# A nanobody against TnpV from Erysipelotrichaceae

The nanobody covered a mostly helical surface of the Erysipelotrichaceae TnpV protein, where exposed hydrophobic side chains lay among acidic and basic ones. All structures and binding effects described here were computed, not measured.

Target sequence: MCIMKMKKGADHMKIEYRQHGDVLLPNLTLKPENEVQPGKYGLMRRQFLKEHRNYLFQEYLMDQSLNQHLMEIEQTAQKRKTQLMNQLKTKDGITEQLKKEDPILWGQKMYQIEREIDEILKTELIYR

Starting nanobody: EVQLVESGGGLVQAGGSLRLSCVASGINFNGNAMAWYRQPPGNERDWVATILREITSYADSVKGRFTVSRDNAKNTLYLQMNSLEPEDTATYYCWDRESEIWGQGTLVTVSS

Predicted structure:
């Protein structure tokens, strides 16, 4: 196993200078590309790209744009999930009253629609 | 054994309509997500439409022109394509999410 030097923070480090009195000081800022991690859907997208769209996956890595893409997928998926959740709750009669009156049935209905939403998002956004 | 067979493709003039069919066997149609994809010549496969229960979703490029539906009694998924454009030229594939099986595809050619 080779020892790998981890230079990712340094790979995107930008060195700028600022004036402080008569002296220029380096203004060292790290801009870590992975400061924000993608959630469930972004991670699914990453795995799909790696396994089934490897050329595109490698292009995203070379352009240092993979995390941005995954975060965009995650945000789009979450917005779409909210829309679908509202629609399915209305169609299936899932209300706060149902939760109070029959929390077991409420939980069963919520579980079903969450699974259905995941299947829809996979086809619309993630497995493309 | 899951099997998906698409049909209904052909040559059509711009502005015309076609209805594609996908006959499925070996799958449980109820509660299952199914989709249409298309692969234009020389390009990668693109998502077109999804159906799960009565919920349908469409790619922006086909919204308002294409309608996905299904007949559970016939185990058949449909794609009604109206107002066809040359850019819709592609091989259309039926896809079953649960089994991850693809059909063989049916070619649609839209001429001006």
């Amino acid at each position: 196993m080779c020892i790998m030097k981890m230079k990712k923070g340094a790979d995107h480090m930008k060195i700028e200078y600022r004036q402080h009195g008569d002296v220029l000081l380096p203004n060292l800022t790290l801009k870590p590309e992975n400061e924000v991690q993608p959630g469930k859907y972004g991670l699914m997208r990453r795995q799909f790209l790696k396994e089934h769209r490897n050329y595109l996956f490698q292009e995203y890595l070379m352009d240092q744009s993979l995390n941005q893409h995954l975060m965009e997928i995650e945000q789009t998926a979450q917005k779409r999930k909210t829309q679908l959740m509202n629609q399915l709750k209305t169609k299936d009669g899932i209300t706060e009253q149902l939760k109070k009156e029959d929390p077991i049935l409420w939980g069963q209905k919520m579980y079903q629609i969450e699974r259905e939403i995941d299947e829809i998002l996979k086809t619309e956004l993630i497995y493309r | 054994e899951v099997q998906l067979v698409e049909s209904g493709g052909g040559l059509v003039q711009a502005g015309g309509s076609l209805r594609l069919s996908c006959v499925a066997s070996g799958i449980n149609f109820n509660g299952n997500a199914m989709a249409w994809y298309r692969q234009p010549p020389g390009n990668e496969r693109d998502w077109v439409a999804t159906i799960l229960r009565e919920i349908t979703s469409y790619a922006d490029s086909v919204k308002g022109r294409f309608t996905v539906s299904r007949d559970n009694a016939k185990n058949t998924l449909y794609l009604q394509m109206n107002s066809l454009e040359p850019e819709d030229t592609a091989t259309y594939y039926c896809w079953d999410r649960e089994s991850e099986i693809w059909g063989q595809g049916t070619l649609v050619t839209v001429s001006s």

Residues are numbered sequentially along each chain, without an antibody numbering scheme. One helical stretch of the target presented Arg80, Leu88, Lys91 and Asp92, and another presented Glu116, Glu119, Ile120, Thr123 and Glu124. The binder's CDR2 bridged the two, while CDR3 and framework residues gathered around Glu119 and Thr123. Each candidate was made from the best design so far and compared with it.

## L52I

L52I, in CDR2, ranked lower than the starting design. The binder's Leu52 had packed against the target's Glu116 and Ile120, but the isoleucine candidate could not be placed reliably. Isoleucine branches closer to the backbone, so shape may have mattered here as well as hydrophobicity.

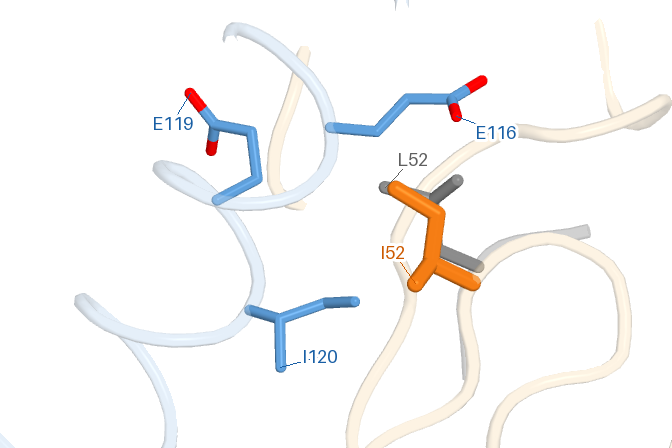
L52I beside target Glu116, Glu119 and Ile120, with the old side chain gray, the new one orange and target residues blue. Only one of the repeated predictions is pictured each time, with dashes for its possible hydrogen bonds; some don't hold up in repeat predictions, and the text doesn't count them.

## T50V and L52F

The CDR2 pair T50V and L52F was inferior by the score, and its binding mode was uncertain. The binder's Thr50 had packed on the target's Thr123 and hydrogen-bonded to it. Valine keeps that shape without the hydroxyl, while phenylalanine adds bulk at position 52. Either could have been responsible.

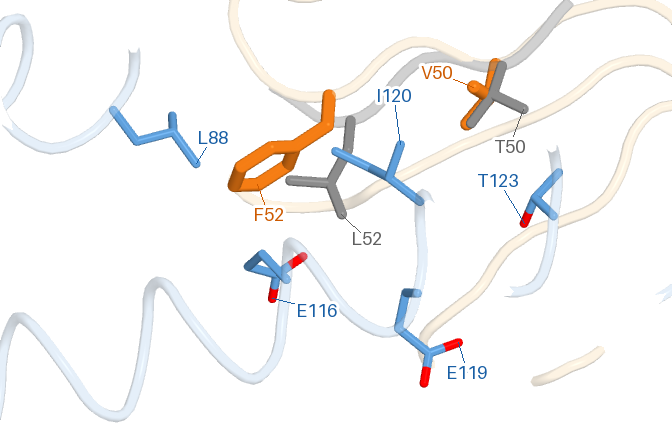
T50V and L52F near target Leu88, Glu116, Ile120 and Thr123.

## R53F and W95Q

Combining R53F in CDR2 with W95Q in CDR3 gave a lower rank. The binder's Arg53 had formed salt bridges with the target's Asp92 and Glu116, and Trp95 had rested on Thr123. The substitutions removed a positive charge and a broad aromatic surface together, and no dependable pose emerged.

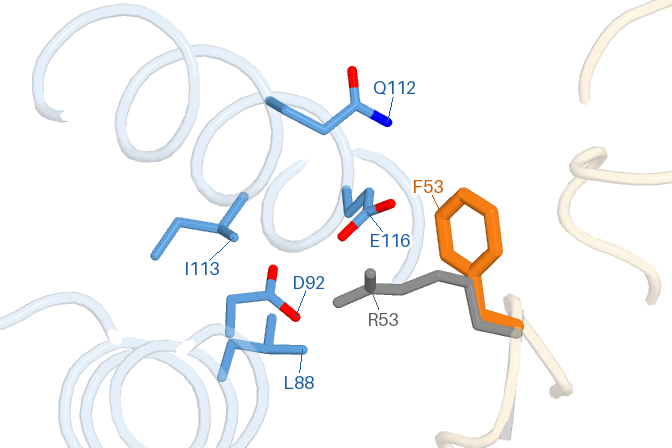
R53F laid onto the earlier pose, near target Leu88, Asp92 and Glu116.

## E54Q and S57Y

With E54Q and S57Y in CDR2, the candidate ranked lower. The binder's Glu54 had paired with the target's Lys91, and Ser57 had hydrogen-bonded to Arg80 and Glu124. Glutamine cannot form a salt bridge, and tyrosine holds its hydroxyl much farther out than serine. The new contacts were too uncertain to interpret.

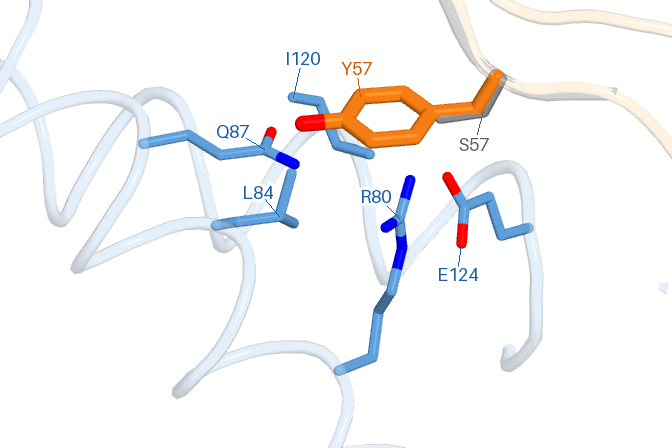
S57Y laid onto the earlier pose, near target Arg80, Gln87 and Glu124.

## T50I and L52F

T50I together with L52F was inferior by the score and yielded no trustworthy complex. Like valine, isoleucine could not supply the hydrogen bond to the target's Thr123. Both Thr50 substitutions came with Phe52, however, so the cost of losing that bond remained unknown.

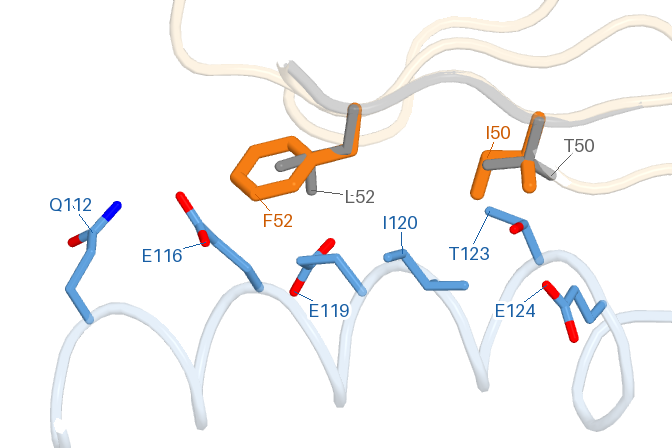
T50I and L52F laid onto the earlier pose, near target Glu116, Ile120 and Thr123.

## E98T

The CDR3 substitution E98T left the rank about unchanged and was not kept. Neither glutamate nor threonine made a lasting contact with the target, which suggested that this charge contributed little.

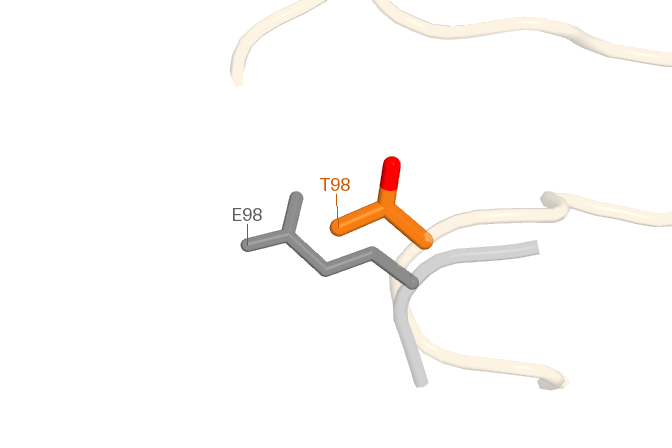
E98T, with no target residue close enough to be drawn.

## S57Y

On its own, S57Y ranked lower, again without a well-defined pose. It therefore did not need E54Q to lower the rank. The ring may have been unable to reproduce serine's short hydrogen bonds to the target's Arg80 and Glu124.

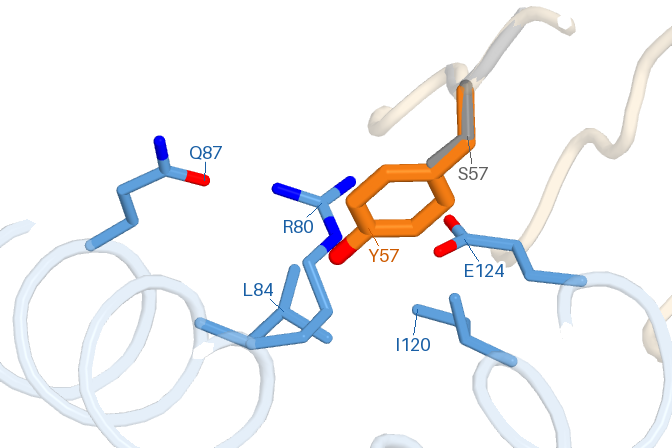
S57Y laid onto the earlier pose, near target Arg80, Leu84, Ile120 and Glu124.

## A33V

A33V, in CDR1, ranked higher and became the best design so far. The binder's Ala33 had only grazed the target's Glu119, whereas valine packed against both Glu119 and Thr123. Its two extra methyl groups probably filled spare room against the helix. The pose also shifted: the binder's Glu44 lost its salt bridge to the target's Arg53, and Trp47 lost its packing on Thr123.

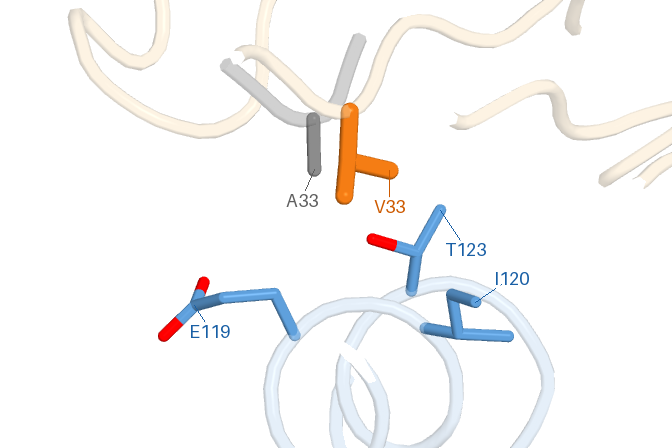
A33V beside target Glu119, Ile120 and Thr123.

## L52R and R97H

The candidate with L52R in CDR2 and R97H in CDR3 ranked far lower, and its placement was unresolved. Arginine brought a charge to a position that had packed on the target's Ile120. Histidine, shorter and mostly neutral, replaced an arginine that had packed on Glu119 and Tyr127 and formed a salt bridge with Glu119. The two effects could not be separated.

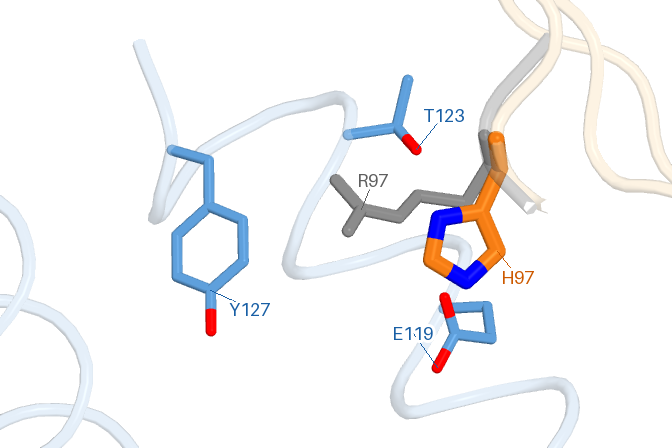
R97H laid onto the earlier pose, near target Glu119, Thr123 and Tyr127.

## N28T and R97A

N28T in CDR1 with R97A in CDR3 was superior by the score, and both joined A33V in the best design so far. Binder position 28 had no steady target contact before or after. Ala97 still packed on the target's Glu119 but gave up the salt bridge and the Tyr127 contact.

Elsewhere, the binder's Val33 gained packing on Glu116, and Glu44 packed on the target's Arg53 and recovered its salt bridge. A smaller residue at 97 may have let the binder settle better, though neither substitution was tested alone. The salt bridge to Glu119 was evidently dispensable.

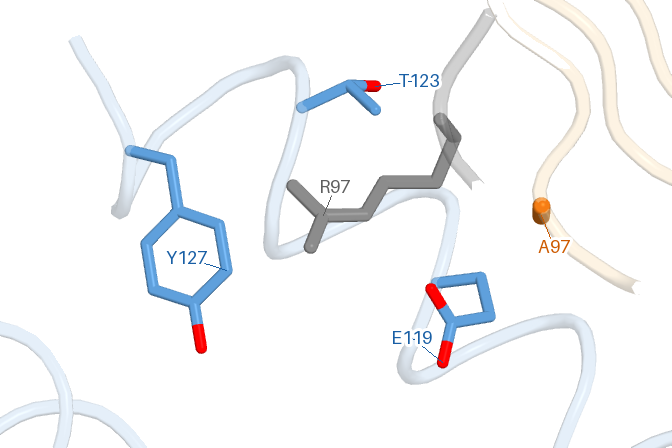
R97A near target Glu119, Thr123 and Tyr127.

## V33K and S57K

Introducing V33K and S57K produced a far lower rank and no credible binding mode. The binder's Val33 had by then packed on the target's Glu116, Glu119 and Ile120, and Ser57 had hydrogen-bonded to Glu124. Lysines might seem to suit these acidic neighbours, but one or both may have been too long or too costly to bury.

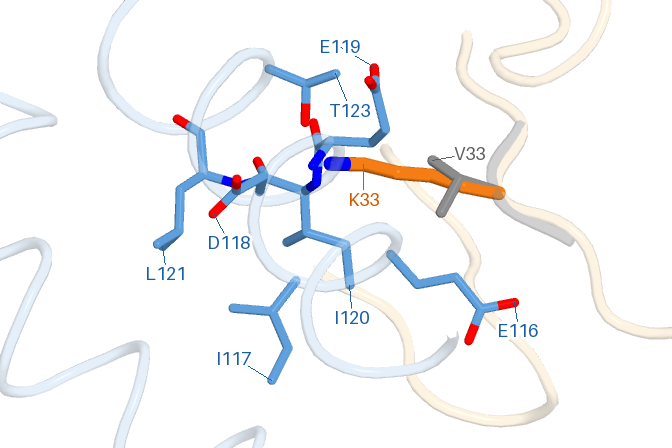
V33K laid onto the earlier pose, near target Glu116, Glu119, Ile120 and Thr123.

## R53T

R53T alone was far inferior by the score, with no reliable pose. The binder's Arg53 had packed on the target's Leu88 and formed salt bridges with Asp92 and Glu116. Threonine, like the earlier phenylalanine, lacks a charge, so this acidic spot appeared to favor a long, positive side chain.

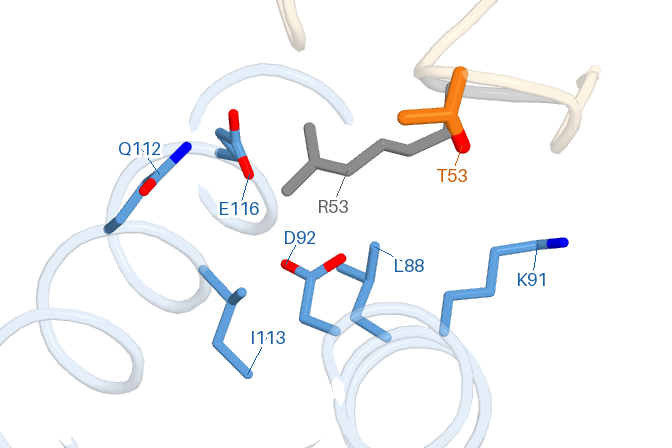
R53T laid onto the earlier pose, near target Leu88, Asp92 and Glu116.

## S57V

The S57V candidate ranked far lower. The binder's serine had packed on the target's Glu124 and hydrogen-bonded to it, while valine only brushed Arg80, Ile120 and Glu124. The binder's Ile55 also lost its packing on Lys91. Valine apparently gave up a polar anchor without making enough contact to replace it.

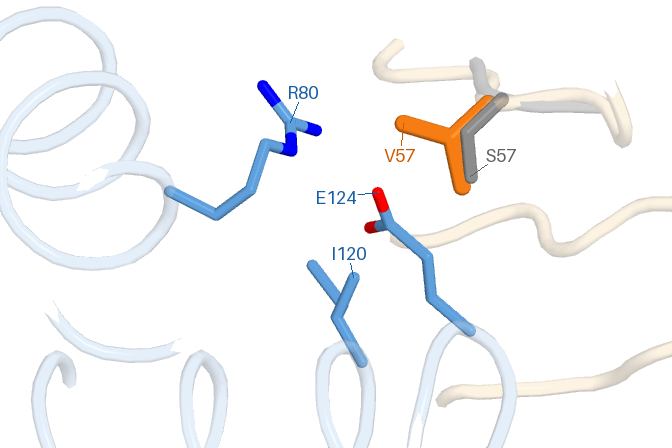
S57V beside target Arg80, Ile120 and Glu124.

## E54S and S57V

Pairing E54S with S57V also ranked far below the best design so far. Ser54 made a hydrogen bond to the target's Lys91 in place of the salt bridge, and Val57 again made only glancing contacts. The binder's Arg53 lost its packing on Leu88, and Ile55 its packing on Gln87. Since S57V alone had caused a large drop, this revealed little about Ser54.

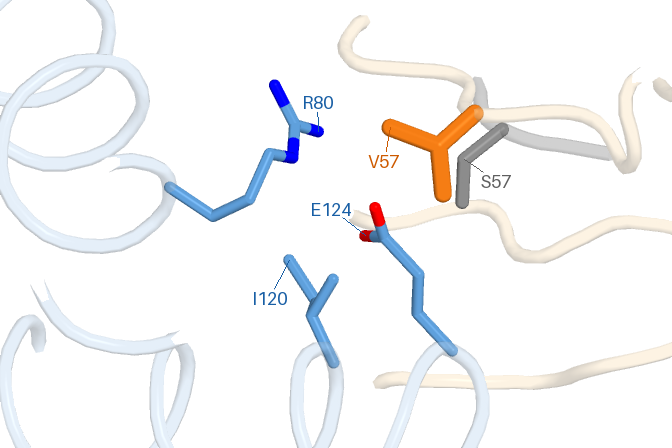
S57V, from the pair with E54S, beside target Arg80, Ile120 and Glu124.

## E54G and S57W

E54G with S57W ranked about level with the best design so far and was not carried forward. Gly54 lost the salt bridge to the target's Lys91. Trp57 exchanged serine's Glu124 contacts for packing on Leu84, Gln87 and Ile120 and a hydrogen bond to Gln87.

The binder's Ala35 and Tyr37 gained contacts with Thr123, while Val33, Trp47 and Arg53 lost packing on Glu116, Arg128 and Leu88, respectively. Gains and losses seemed to balance. Glycine's flexibility may have helped accommodate the ring, but the contacts did not establish why tryptophan fared better than tyrosine had.

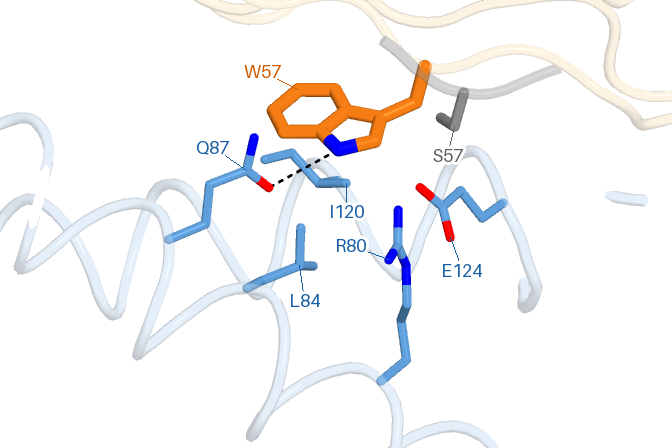
S57W among target Arg80, Leu84, Gln87, Ile120 and Glu124.

## L52Y

L52Y was superior by the score and was kept. Tyrosine packed on the same target residues that leucine did in the best design so far: Leu88, Glu116 and Ile120. The binder's Arg53 lost its salt bridge to Glu116, and Ile55 its packing on Lys91, so the contacts alone did not explain the gain. A flat ring with a polar tip may have fitted this partly hydrophobic site more closely. Phenylalanine had been tried only alongside Thr50 substitutions, leaving the hydroxyl's role open.

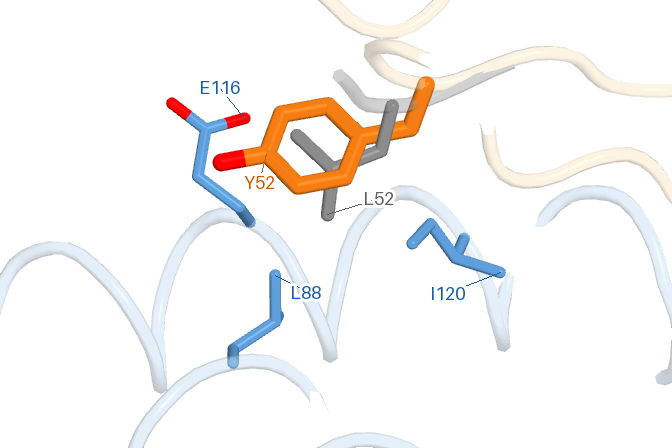
L52Y beside target Leu88, Glu116 and Ile120.

## What the predictions favored

The best design overall carried N28T, A33V, L52Y and R97A. It ranked far higher than the start, and its interface was predicted with confidence.

Final nanobody: EVQLVESGGGLVQAGGSLRLSCVASGITFNGNVMAWYRQPPGNERDWVATIYREITSYADSVKGRFTVSRDNAKNTLYLQMNSLEPEDTATYYCWDAESEIWGQGTLVTVSS

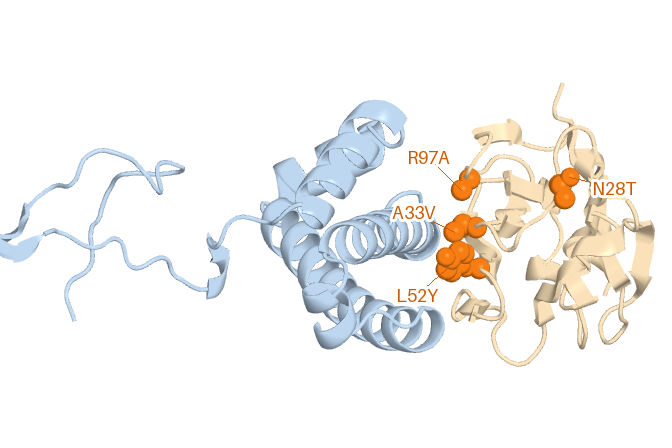
The final complex, with the target pale blue, the binder pale orange and side chains that differ from the start shown as orange spheres.

The predictions favored close packing on the target's Leu84, Leu88, Glu119 and Ile120. The binder supplied it with a compact valine at 33, tyrosine at 52, isoleucine at 55 and alanine at 97. Around the target's Thr123, it used Ala35, Trp47 and a hydrogen bond from Thr50.

Polar contacts framed this packing. The best-supported choices were arginine at binder position 53, facing Asp92, and serine at 57, facing Glu124. The binder's Glu54 paired with Lys91, and Glu44 and the backbone of Arg45 engaged the target's Arg53, although none was shown to be essential.

The predictions argued against isoleucine at 52, threonine at 53, and valine or tyrosine at 57. Candidates that added positive charge at 33, 52 or 57 all ranked far lower, albeit as double substitutions. On this acidic helix, the models appeared to favor a close fit over extra opposite charge.